A glutamate on a loop near the target's N-terminus was the landmark of this site, held in the starting model between an arginine and several aromatic rings of a nanobody. The target was ferrous iron transport protein A from Bacillota. Every structure and binding outcome described here came from computational prediction, not from experiment.

Target sequence: MEGNLDREPETATLSDLRLGQTGVMRSVNATGMVRNRLLDLGFLPGTRVTAVRRAPLGDPTAYRVRGAVLALRHEDASRVIAEPIPDLHMEAKQC

Starting nanobody: EVQLVESGGGLVQAGGSLRLSCAASGRTSRINYMGWFRQAPGKERTFVARIYTYVPLTYYADSVKGRFTISRDNAKNTVYLQMNSLKPEDTAIYYCAAKVPDGYYPNRYYWGQGTQVTVSS

Here is the predicted structure of the unmutated complex.
Amino acid sequence: MEGNLDREPETATLSDLRLGQTGVMRSVNATGMVRNRLLDLGFLPGTRVTAVRRAPLGDPTAYRVRGAVLALRHEDASRVIAEPIPDLHMEAKQC
Amino acid sequence: EVQLVESGGGLVQAGGSLRLSCAASGRTSRINYMGWFRQAPGKERTFVARIYTYVPLTYYADSVKGRFTISRDNAKNTVYLQMNSLKPEDTAIYYCAAKVPDGYYPNRYYWGQGTQVTVSS
């Protein structure tokens, strides 16, 4: 148990989600029109968001939220704090 | 297409300090976070610290909390690791890492070459 408890923390932003992975929104680190636009698109605290597709170069990423599919550029997705929902019980990695 | 160049490693007495630097170049706006990992001889690479680009979050391994500080110079796309109160068990190769979302490999890191830190007793 000792000596190597230095594990990488879980992911903390929407941009960290793998394709097919769902997270629960916690907050948006933006102000003004960027913040308002994200909130209007349905990126609200408590809302489930799933990464569904990425463009070939890795940006933008399409997210499913409240039944709609919306593309976000990396910068915007990286401003959204989200907690990943654990995978179905397959003995996935703990951290 | 992100390149990471590390510097600042060396030999230091226990209780001393070092500051590591990692300069990022290329498409740095796509970096979600940067951080440091370390690998001691015969051990696996382990997490040290992480700093996010677009949210005010930093994380530290339990073994370094209170002694190490990660910071970012936004103007230079450079991340620093200030290491104080160094112990012999901090001896390792320290690697800078940058996380860039990739459509097919979302967990992929870009890695620096590593810099040796040796703490003598």
């Amino acid at each position: 148990m000792e000596g190597n408890l230095d594990r990488e923390p879980e992911t903390a932003t929407l941009s960290d989600l793998r394709l097919g992975q769902t997270g629960v929104m916690r907050s948006v680190n933006a102000t003004g029109m960027v913040r308002n636009r994200l909130l209007d698109l349905g990126f609200l605290p408590g809302t489930r968001v799933t990464a569904v597709r990425r463009a070939p170069l890795g940006d933008p990423t399409a997210y499913r939220v409240r039944g709609a599919v919306l593309a976000l550029r990396h910068e915007d997705a990286s401003r959204v704090i989200a907690e990943p929902i654990p995978d179905l019980h397959m003995e996935a990695k703990q951290c | 297409e992100v390149q990471l160049v590390e510097s600042g490693g060396g030999l230091v007495q226990a209780g001393g300090s070092l500051r590591l630097s990692c300069a990022a170049s290329g498409r740095t706006s796509r970096i979600n976070y940067m951080g440091w990992f370390r690998q001691a001889p015969g051990k696996e690479r382990t997490f040290v610290a992480r700093i996010y680009t677009y949210v005010p979050l930093t994380y530290y391994a339990d073994s370094v909390k209170g002694r190490f500080t990660i910071s970012r110079d936004n103007a230079k796309n450079t991340v620093y690791l200030q290491m104080n109160s160094l112990k012999p068990e901090d001896t390792a190769i320290y690697y800078c890492a940058a996380k860039v979302p990739d459509g097919y490999y979302p967990n992929r890191y870009y890695w620096g070459q590593g810099t040796q830190v040796t703490v003598s007793s």

Numbering runs sequentially along each chain, not by an antibody scheme. The binder's CDR2 and framework covered the target loop bearing that glutamate, Glu8, while CDR1 reached the helical residues Ser15, Asp16 and His74. Each candidate was built on the baseline, the best design up to that point.

The first candidate was Y33A/D102N/G103P/R108Q. In CDR1, Tyr33 had grazed the target's Glu8 and Asp16; in CDR3, Gly103 had brushed target Leu19, Arg54 and Gly58, while Asp102 and Arg108 had no lasting partners. This form was predicted to perform worse than the baseline. It could not be placed reliably, and no single substitution could be blamed.

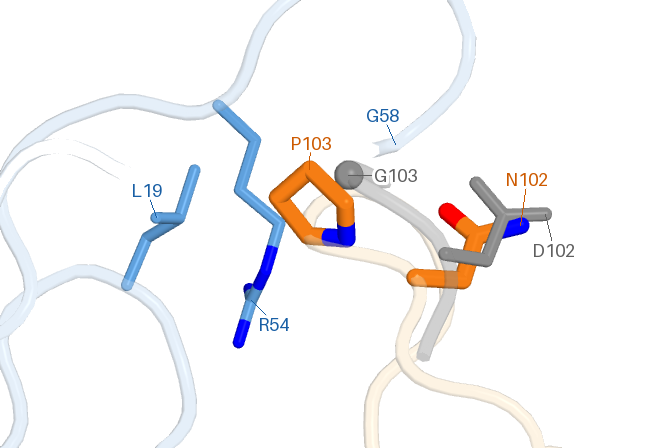
G103P and D102N, overlaid on the earlier pose near target Leu19, Arg54 and Gly58, with old side chains gray, new ones orange and the target blue. In every panel, a dashed line is a polar contact in that particular model; the text counts only contacts that most of the models share.

D102K reversed the charge of that unpartnered CDR3 aspartate. When it was introduced, predicted binding weakened. No dependable pose emerged and the contacts offered no explanation, though a positive charge may have suited the neighborhood of target Arg54 poorly.

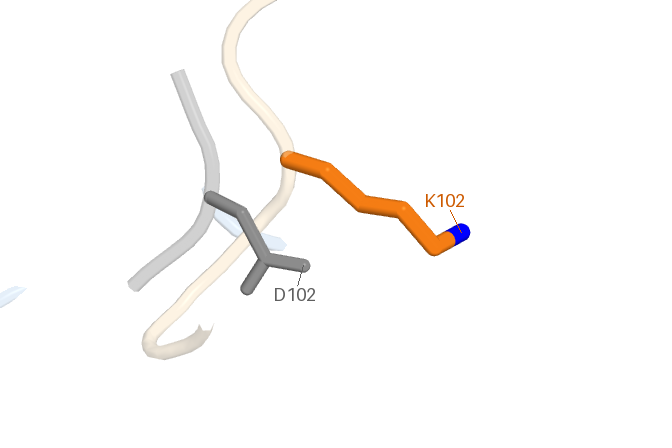
D102K, with no target residue close enough to draw.

Y54E replaced a CDR2 tyrosine that lay against the target's helical Glu75, Ser78 and Arg79 and hydrogen-bonded through its backbone to target Asn29. The computed verdict was an impaired binder. Its pose was uncertain; plausibly, glutamate gave up the ring's broad packing and was repelled by Glu75.

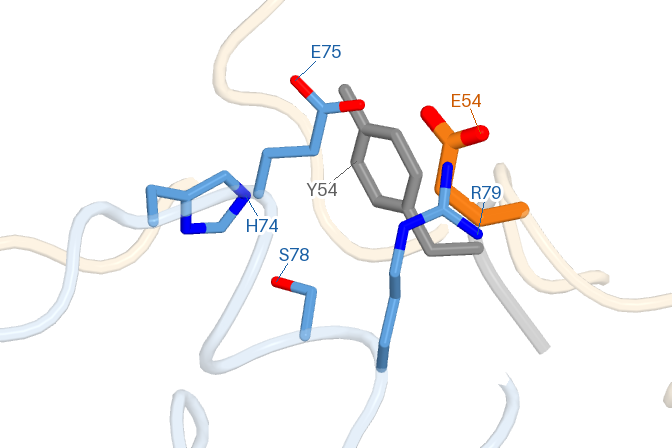
Y54E, overlaid on the earlier pose beside target His74, Glu75, Ser78 and Arg79.

R50L removed the CDR2 arginine that formed a salt bridge with target Glu8 and rested on Pro9. Modelling suggested poorer binding. The complex was left unresolved, probably because leucine could not balance a carboxylate enclosed by the binder.

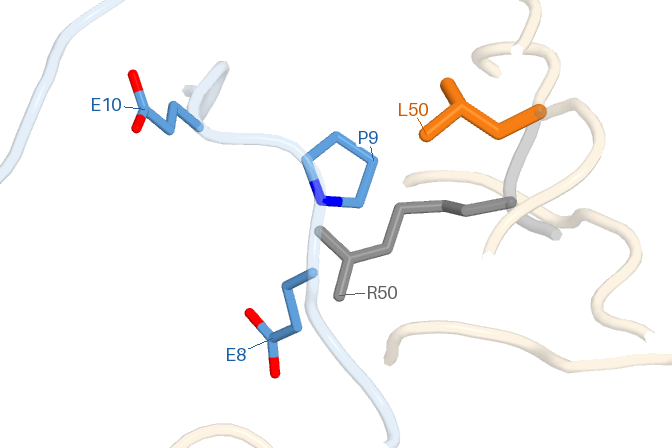
R50L with target Glu8, Pro9 and Glu10.

V55A shortened a CDR2 valine nestled among target Thr13, Asn29, Arg79 and Ile81. The alanine form was expected to perform worse than the baseline. No convincing pose was found, and a lone methyl group likely left this niche underfilled.

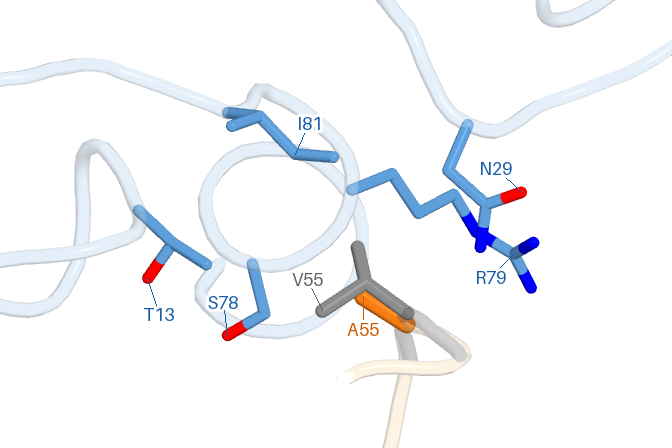
V55A amid target Thr13, Asn29, Ser78, Arg79 and Ile81.

T53V/K99R/G103P/R108Q altered Thr53 in CDR2 and three CDR3 residues; only Gly103 had touched the target, and lightly. With these substitutions, predicted binding improved, and the candidate became the baseline. Pro103 now sat against target Leu19 and Arg54, while the other three made no lasting contact. The binder's Arg50 gained a hydrogen bond to the target's Glu10 backbone, and its Pro101 met target Ser15. Proline may have stiffened the loop and added nonpolar surface, but its contribution was not isolated.

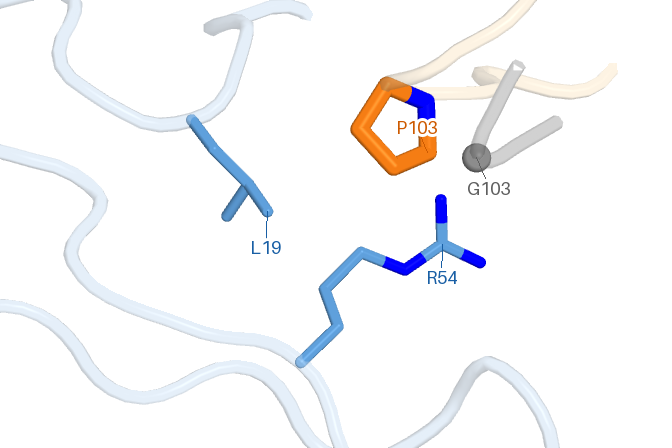
G103P beside target Leu19 and Arg54, with the old binder overlaid on the new pose.

Y33A/P56I/Y104F/P106N changed two tyrosines at the interface's edge and two prolines, Pro56 on target Asn29 and Pro106 on target Arg18. The prediction was a severely impaired binder. No pose was trustworthy. Losing both prolines may have loosened CDR2 and CDR3, although Y33A had also appeared in the first candidate and remained a suspect.

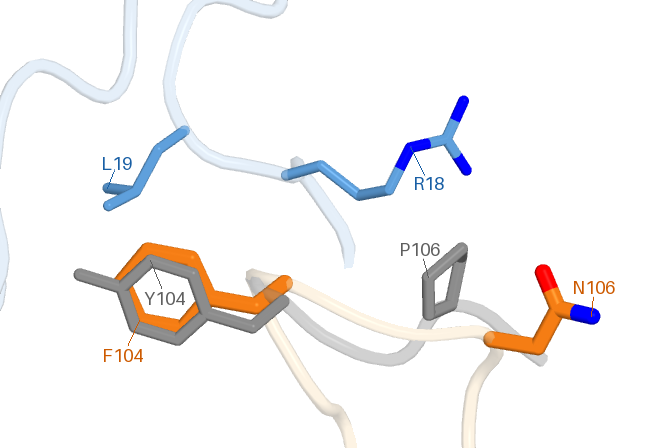
Y104F and P106N near target Arg18 and Leu19.

Y104S trimmed a CDR3 tyrosine that only skimmed target Leu19. The calculation suggested poorer binding. Serine had no steady partner, and the binder's Arg50 lost hydrogen bonds to the backbone of target Pro9 and Glu10. That distant change hinted at a shifted fit, which the small local contact hardly explained.

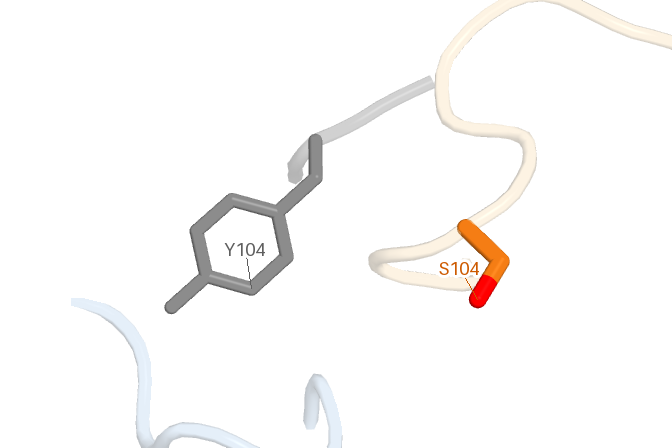
Y104S, with the old binder overlaid on the new pose and no target residue in range.

V100S made a CDR3 position polar where valine had no regular contact with the target. The serine form was predicted to outperform the baseline and replaced it. Serine had no partner either, so any benefit was presumably indirect, perhaps through loop shape.

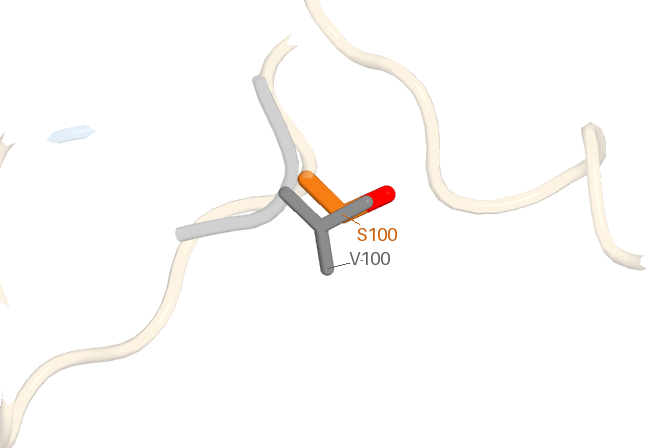
V100S, with no target residue near enough to show.

Y52E replaced a CDR2 tyrosine that covered target Ala12 and Thr13 and hydrogen-bonded to the Ala12 backbone. Introducing it greatly weakened predicted binding. The binder had no reliable placement, likely because a shorter, charged side chain could not do the ring's work and brought an acid near target Glu10 and Asp16.

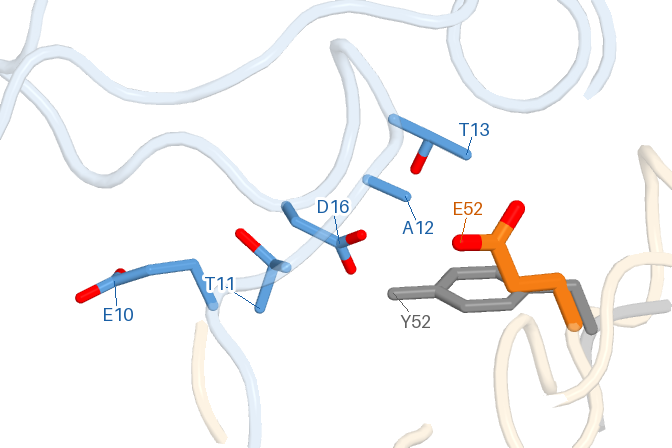
Y52E, overlaid on the earlier pose with target Glu10, Thr11, Ala12, Thr13 and Asp16.

S100I/P101S/P103G/Y104D rewrote the middle of CDR3. Pro101 had rested on target Ser15 and His74, and Pro103 on Leu19 and Arg54; Ser100 and Tyr104 lacked steady partners in this baseline. The computed verdict was a roughly equivalent binder, and the baseline stayed. Ser101 hydrogen-bonded to target His74 and Asp104 brushed Arg18, Leu19 and Arg54, while Ile100 and Gly103 made no lasting contact. New polar interactions may have offset the lost proline packing.

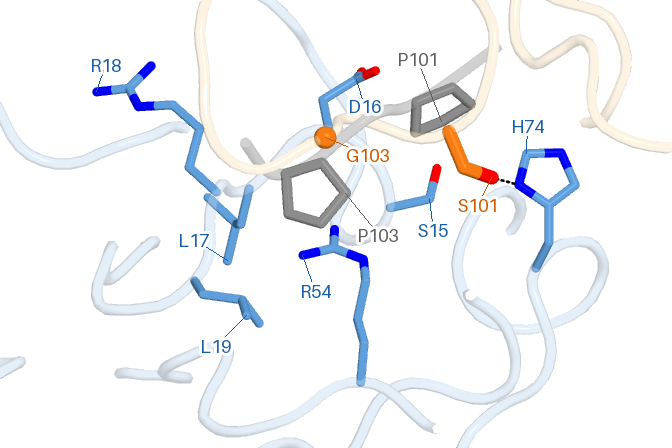
P101S and P103G with target Ser15, Asp16, Arg18, Leu19, Arg54 and His74.

Y52M put a flexible, nonpolar side chain in place of the ring over target Ala12 and Thr13. Modelling pointed to poorer binding. Methionine merely grazed target Thr13 and Ile81, and the Ala12 hydrogen bond vanished as neighboring contacts rearranged. Together with Y52E, this suggested that the position needed tyrosine's flat shape, its hydroxyl, or both.

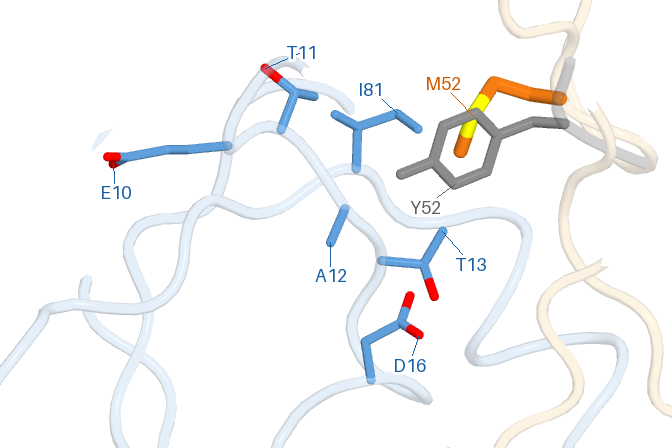
Y52M near target Ala12, Thr13, Asp16 and Ile81.

Y33S shrank the CDR1 tyrosine, which by now leaned on target Asp16. This form was predicted to perform better than the baseline and was carried forward. Ser33 had no steady contact, but the binder's Pro101 reached target Asp16, its Asp102 reached target Arg54, and its Arg30 gained a hydrogen bond to target His74. Binder Asn32 and Arg50 each gave up a hydrogen bond. Removing the ring may have let CDR3 settle closer; the earlier alanine, never tested alone, could not settle whether small size was enough.

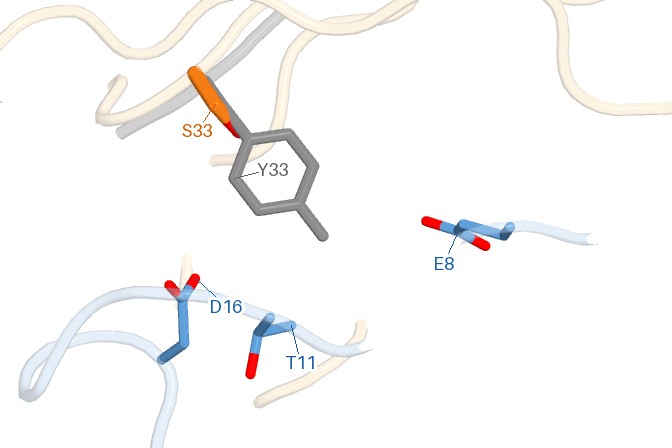
Y33S with target Glu8, Thr11 and Asp16.

R50I exchanged the arginine paired with target Glu8 for a branched hydrocarbon. With it, predicted binding was much weaker. Ile50 touched only target Pro9, and the binder's Arg30, Asn32 and Tyr52 lost hydrogen bonds to target His74, Thr13 and Ala12, respectively. As with leucine, the missing salt bridge was the likely cause.

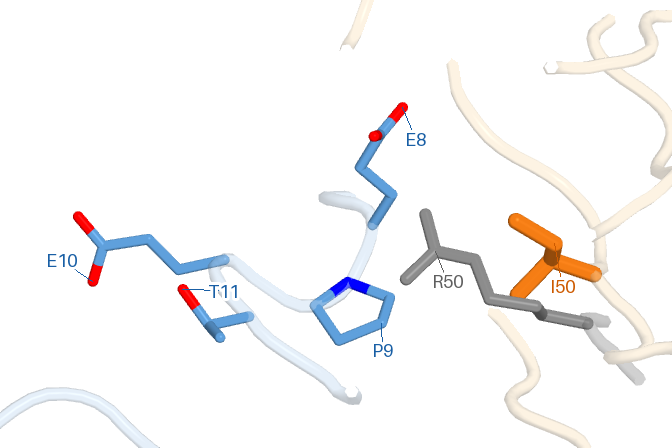
R50I with target Glu8, Pro9, Glu10 and Thr11.

Y54K/Y59V/Y104S/Y109R replaced four binder tyrosines. Tyr54 had lain on the target's Glu75 helix, Tyr59 on Pro9 and Ala12, and Tyr104 on Leu19 and Arg54, while Tyr109 hydrogen-bonded to Glu8. The predicted result was a badly impaired binder. Lys54 and Arg109 formed salt bridges with target Glu75 and Glu8, but Val59 kept only Pro9, Ser104 lost contact, and binder Arg30 lost its salt bridge to target Asp59 and much of its hold on His74. New charge pairs apparently could not repay those losses.

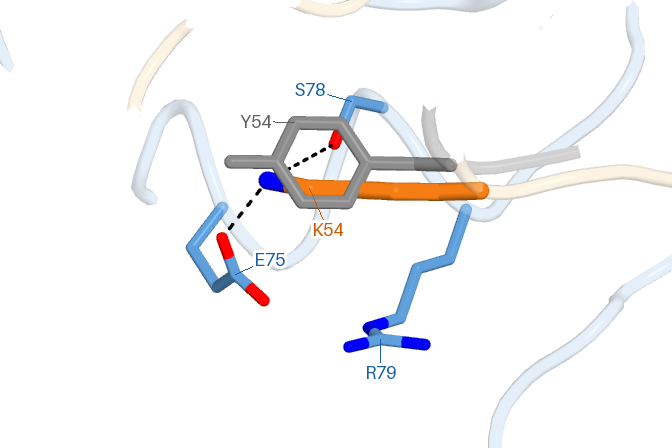
Y54K against target Glu75, Ser78 and Arg79.

S100I/D102G/Y105G/N107P targeted CDR3 positions of which only Asp102 had a steady partner, by now a salt bridge with target Arg54. The model suggested far poorer binding. That bridge disappeared, Gly105 just reached target Arg18, and framework Phe37 left target Glu8. Two glycines and a new proline may also have reshaped the loop, so the bridge could not take all the blame.

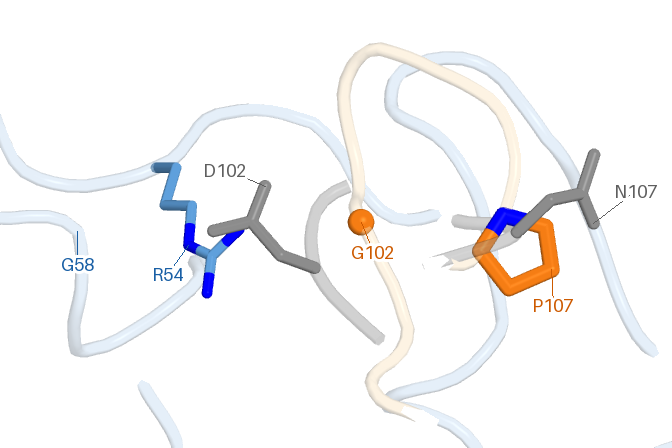
D102G and N107P with target Arg54 and Gly58.

R30K/P56L/R99Q/Y104I changed four contacting binder residues. Arg30 had held target Asp59 and His74, Pro56 touched Asn29, Arg99 had come to pair with Asp16, and Tyr104 covered Leu19 and Arg54. This form was predicted to perform far worse than the baseline. No credible pose remained. Glutamine lacked arginine's charge and lysine its forked hydrogen-bonding head, but their effects could not be separated from the rest.

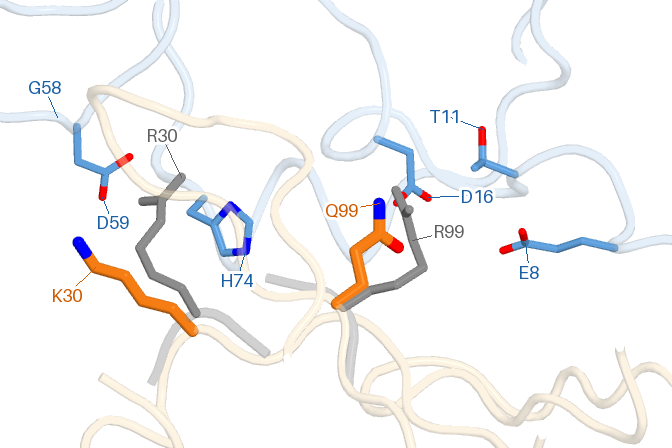
R30K and R99Q, overlaid on the earlier pose near target Asp16, Asp59 and His74.

S29N/Y52G/Y54R/V55I changed the binder's unpartnered Ser29 along with the CDR2 residues covering target Ala12, Thr13, Arg79 and Ile81. When these were introduced, predicted binding fell sharply. The pose was again uncertain. Losing Tyr52 was a plausible contributor, since both single substitutions there had been unfavorable.

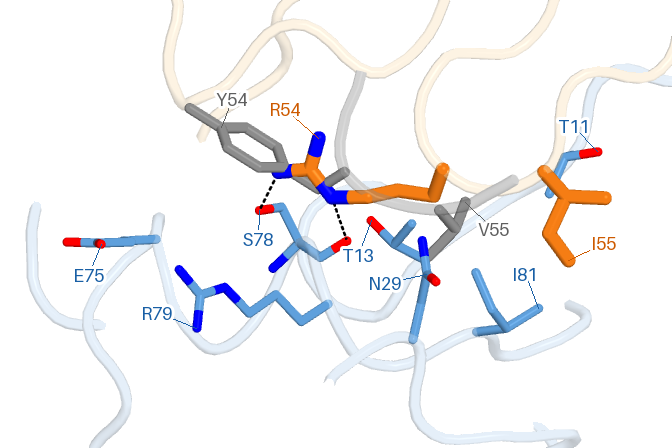
Y54R and V55I near target Thr13, Asn29, Glu75, Ser78, Arg79 and Ile81.

The best design overall carried Y33S/T53V/K99R/V100S/G103P/R108Q. It had a confidently modelled interface and was predicted to bind far better than the starting nanobody.

Final sequence: EVQLVESGGGLVQAGGSLRLSCAASGRTSRINSMGWFRQAPGKERTFVARIYVYVPLTYYADSVKGRFTISRDNAKNTVYLQMNSLKPEDTAIYYCAARSPDPYYPNQYYWGQGTQVTVSS

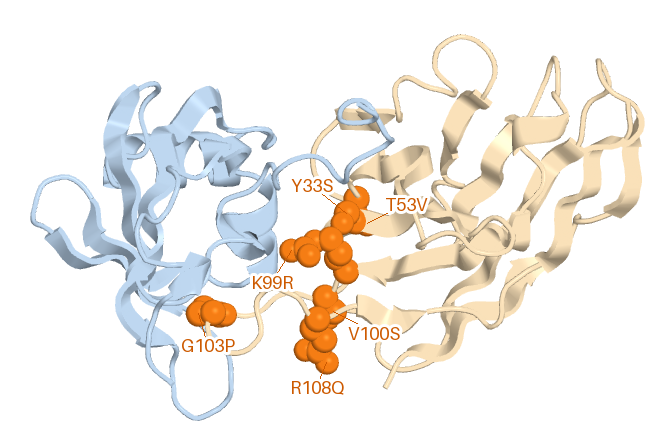
The final complex, with the target pale blue, the binder pale orange and side chains that differ from the start as orange spheres.

The predictions favored a binder that met target Glu8 with arginine at position 50, surrounded by Phe37, Phe47 and Tyr109. They also favored keeping CDR2's shape: Tyr52 over target Ala12 and Thr13, Tyr54 along the Glu75 helix, and Val55 beside Ile81. The preferred design paired binder Arg30, Arg99 and Asp102 with target Asp59, Asp16 and Arg54, respectively, although only position 102 was tested alone, and it kept binder Asn32 hydrogen-bonded to target Thr13, Ser15 and Asp16.

The gains came around this core, from small polar serines at binder positions 33 and 100 and from the group that included Pro103, though the middle of CDR3 tolerated one quite different sequence. The predictions argued against nonpolar residues at binder position 50, glutamate at 52 or 54, methionine at 52, alanine at 55, lysine at 102, serine at 104, and trading several aromatic contacts at once for charges or smaller side chains.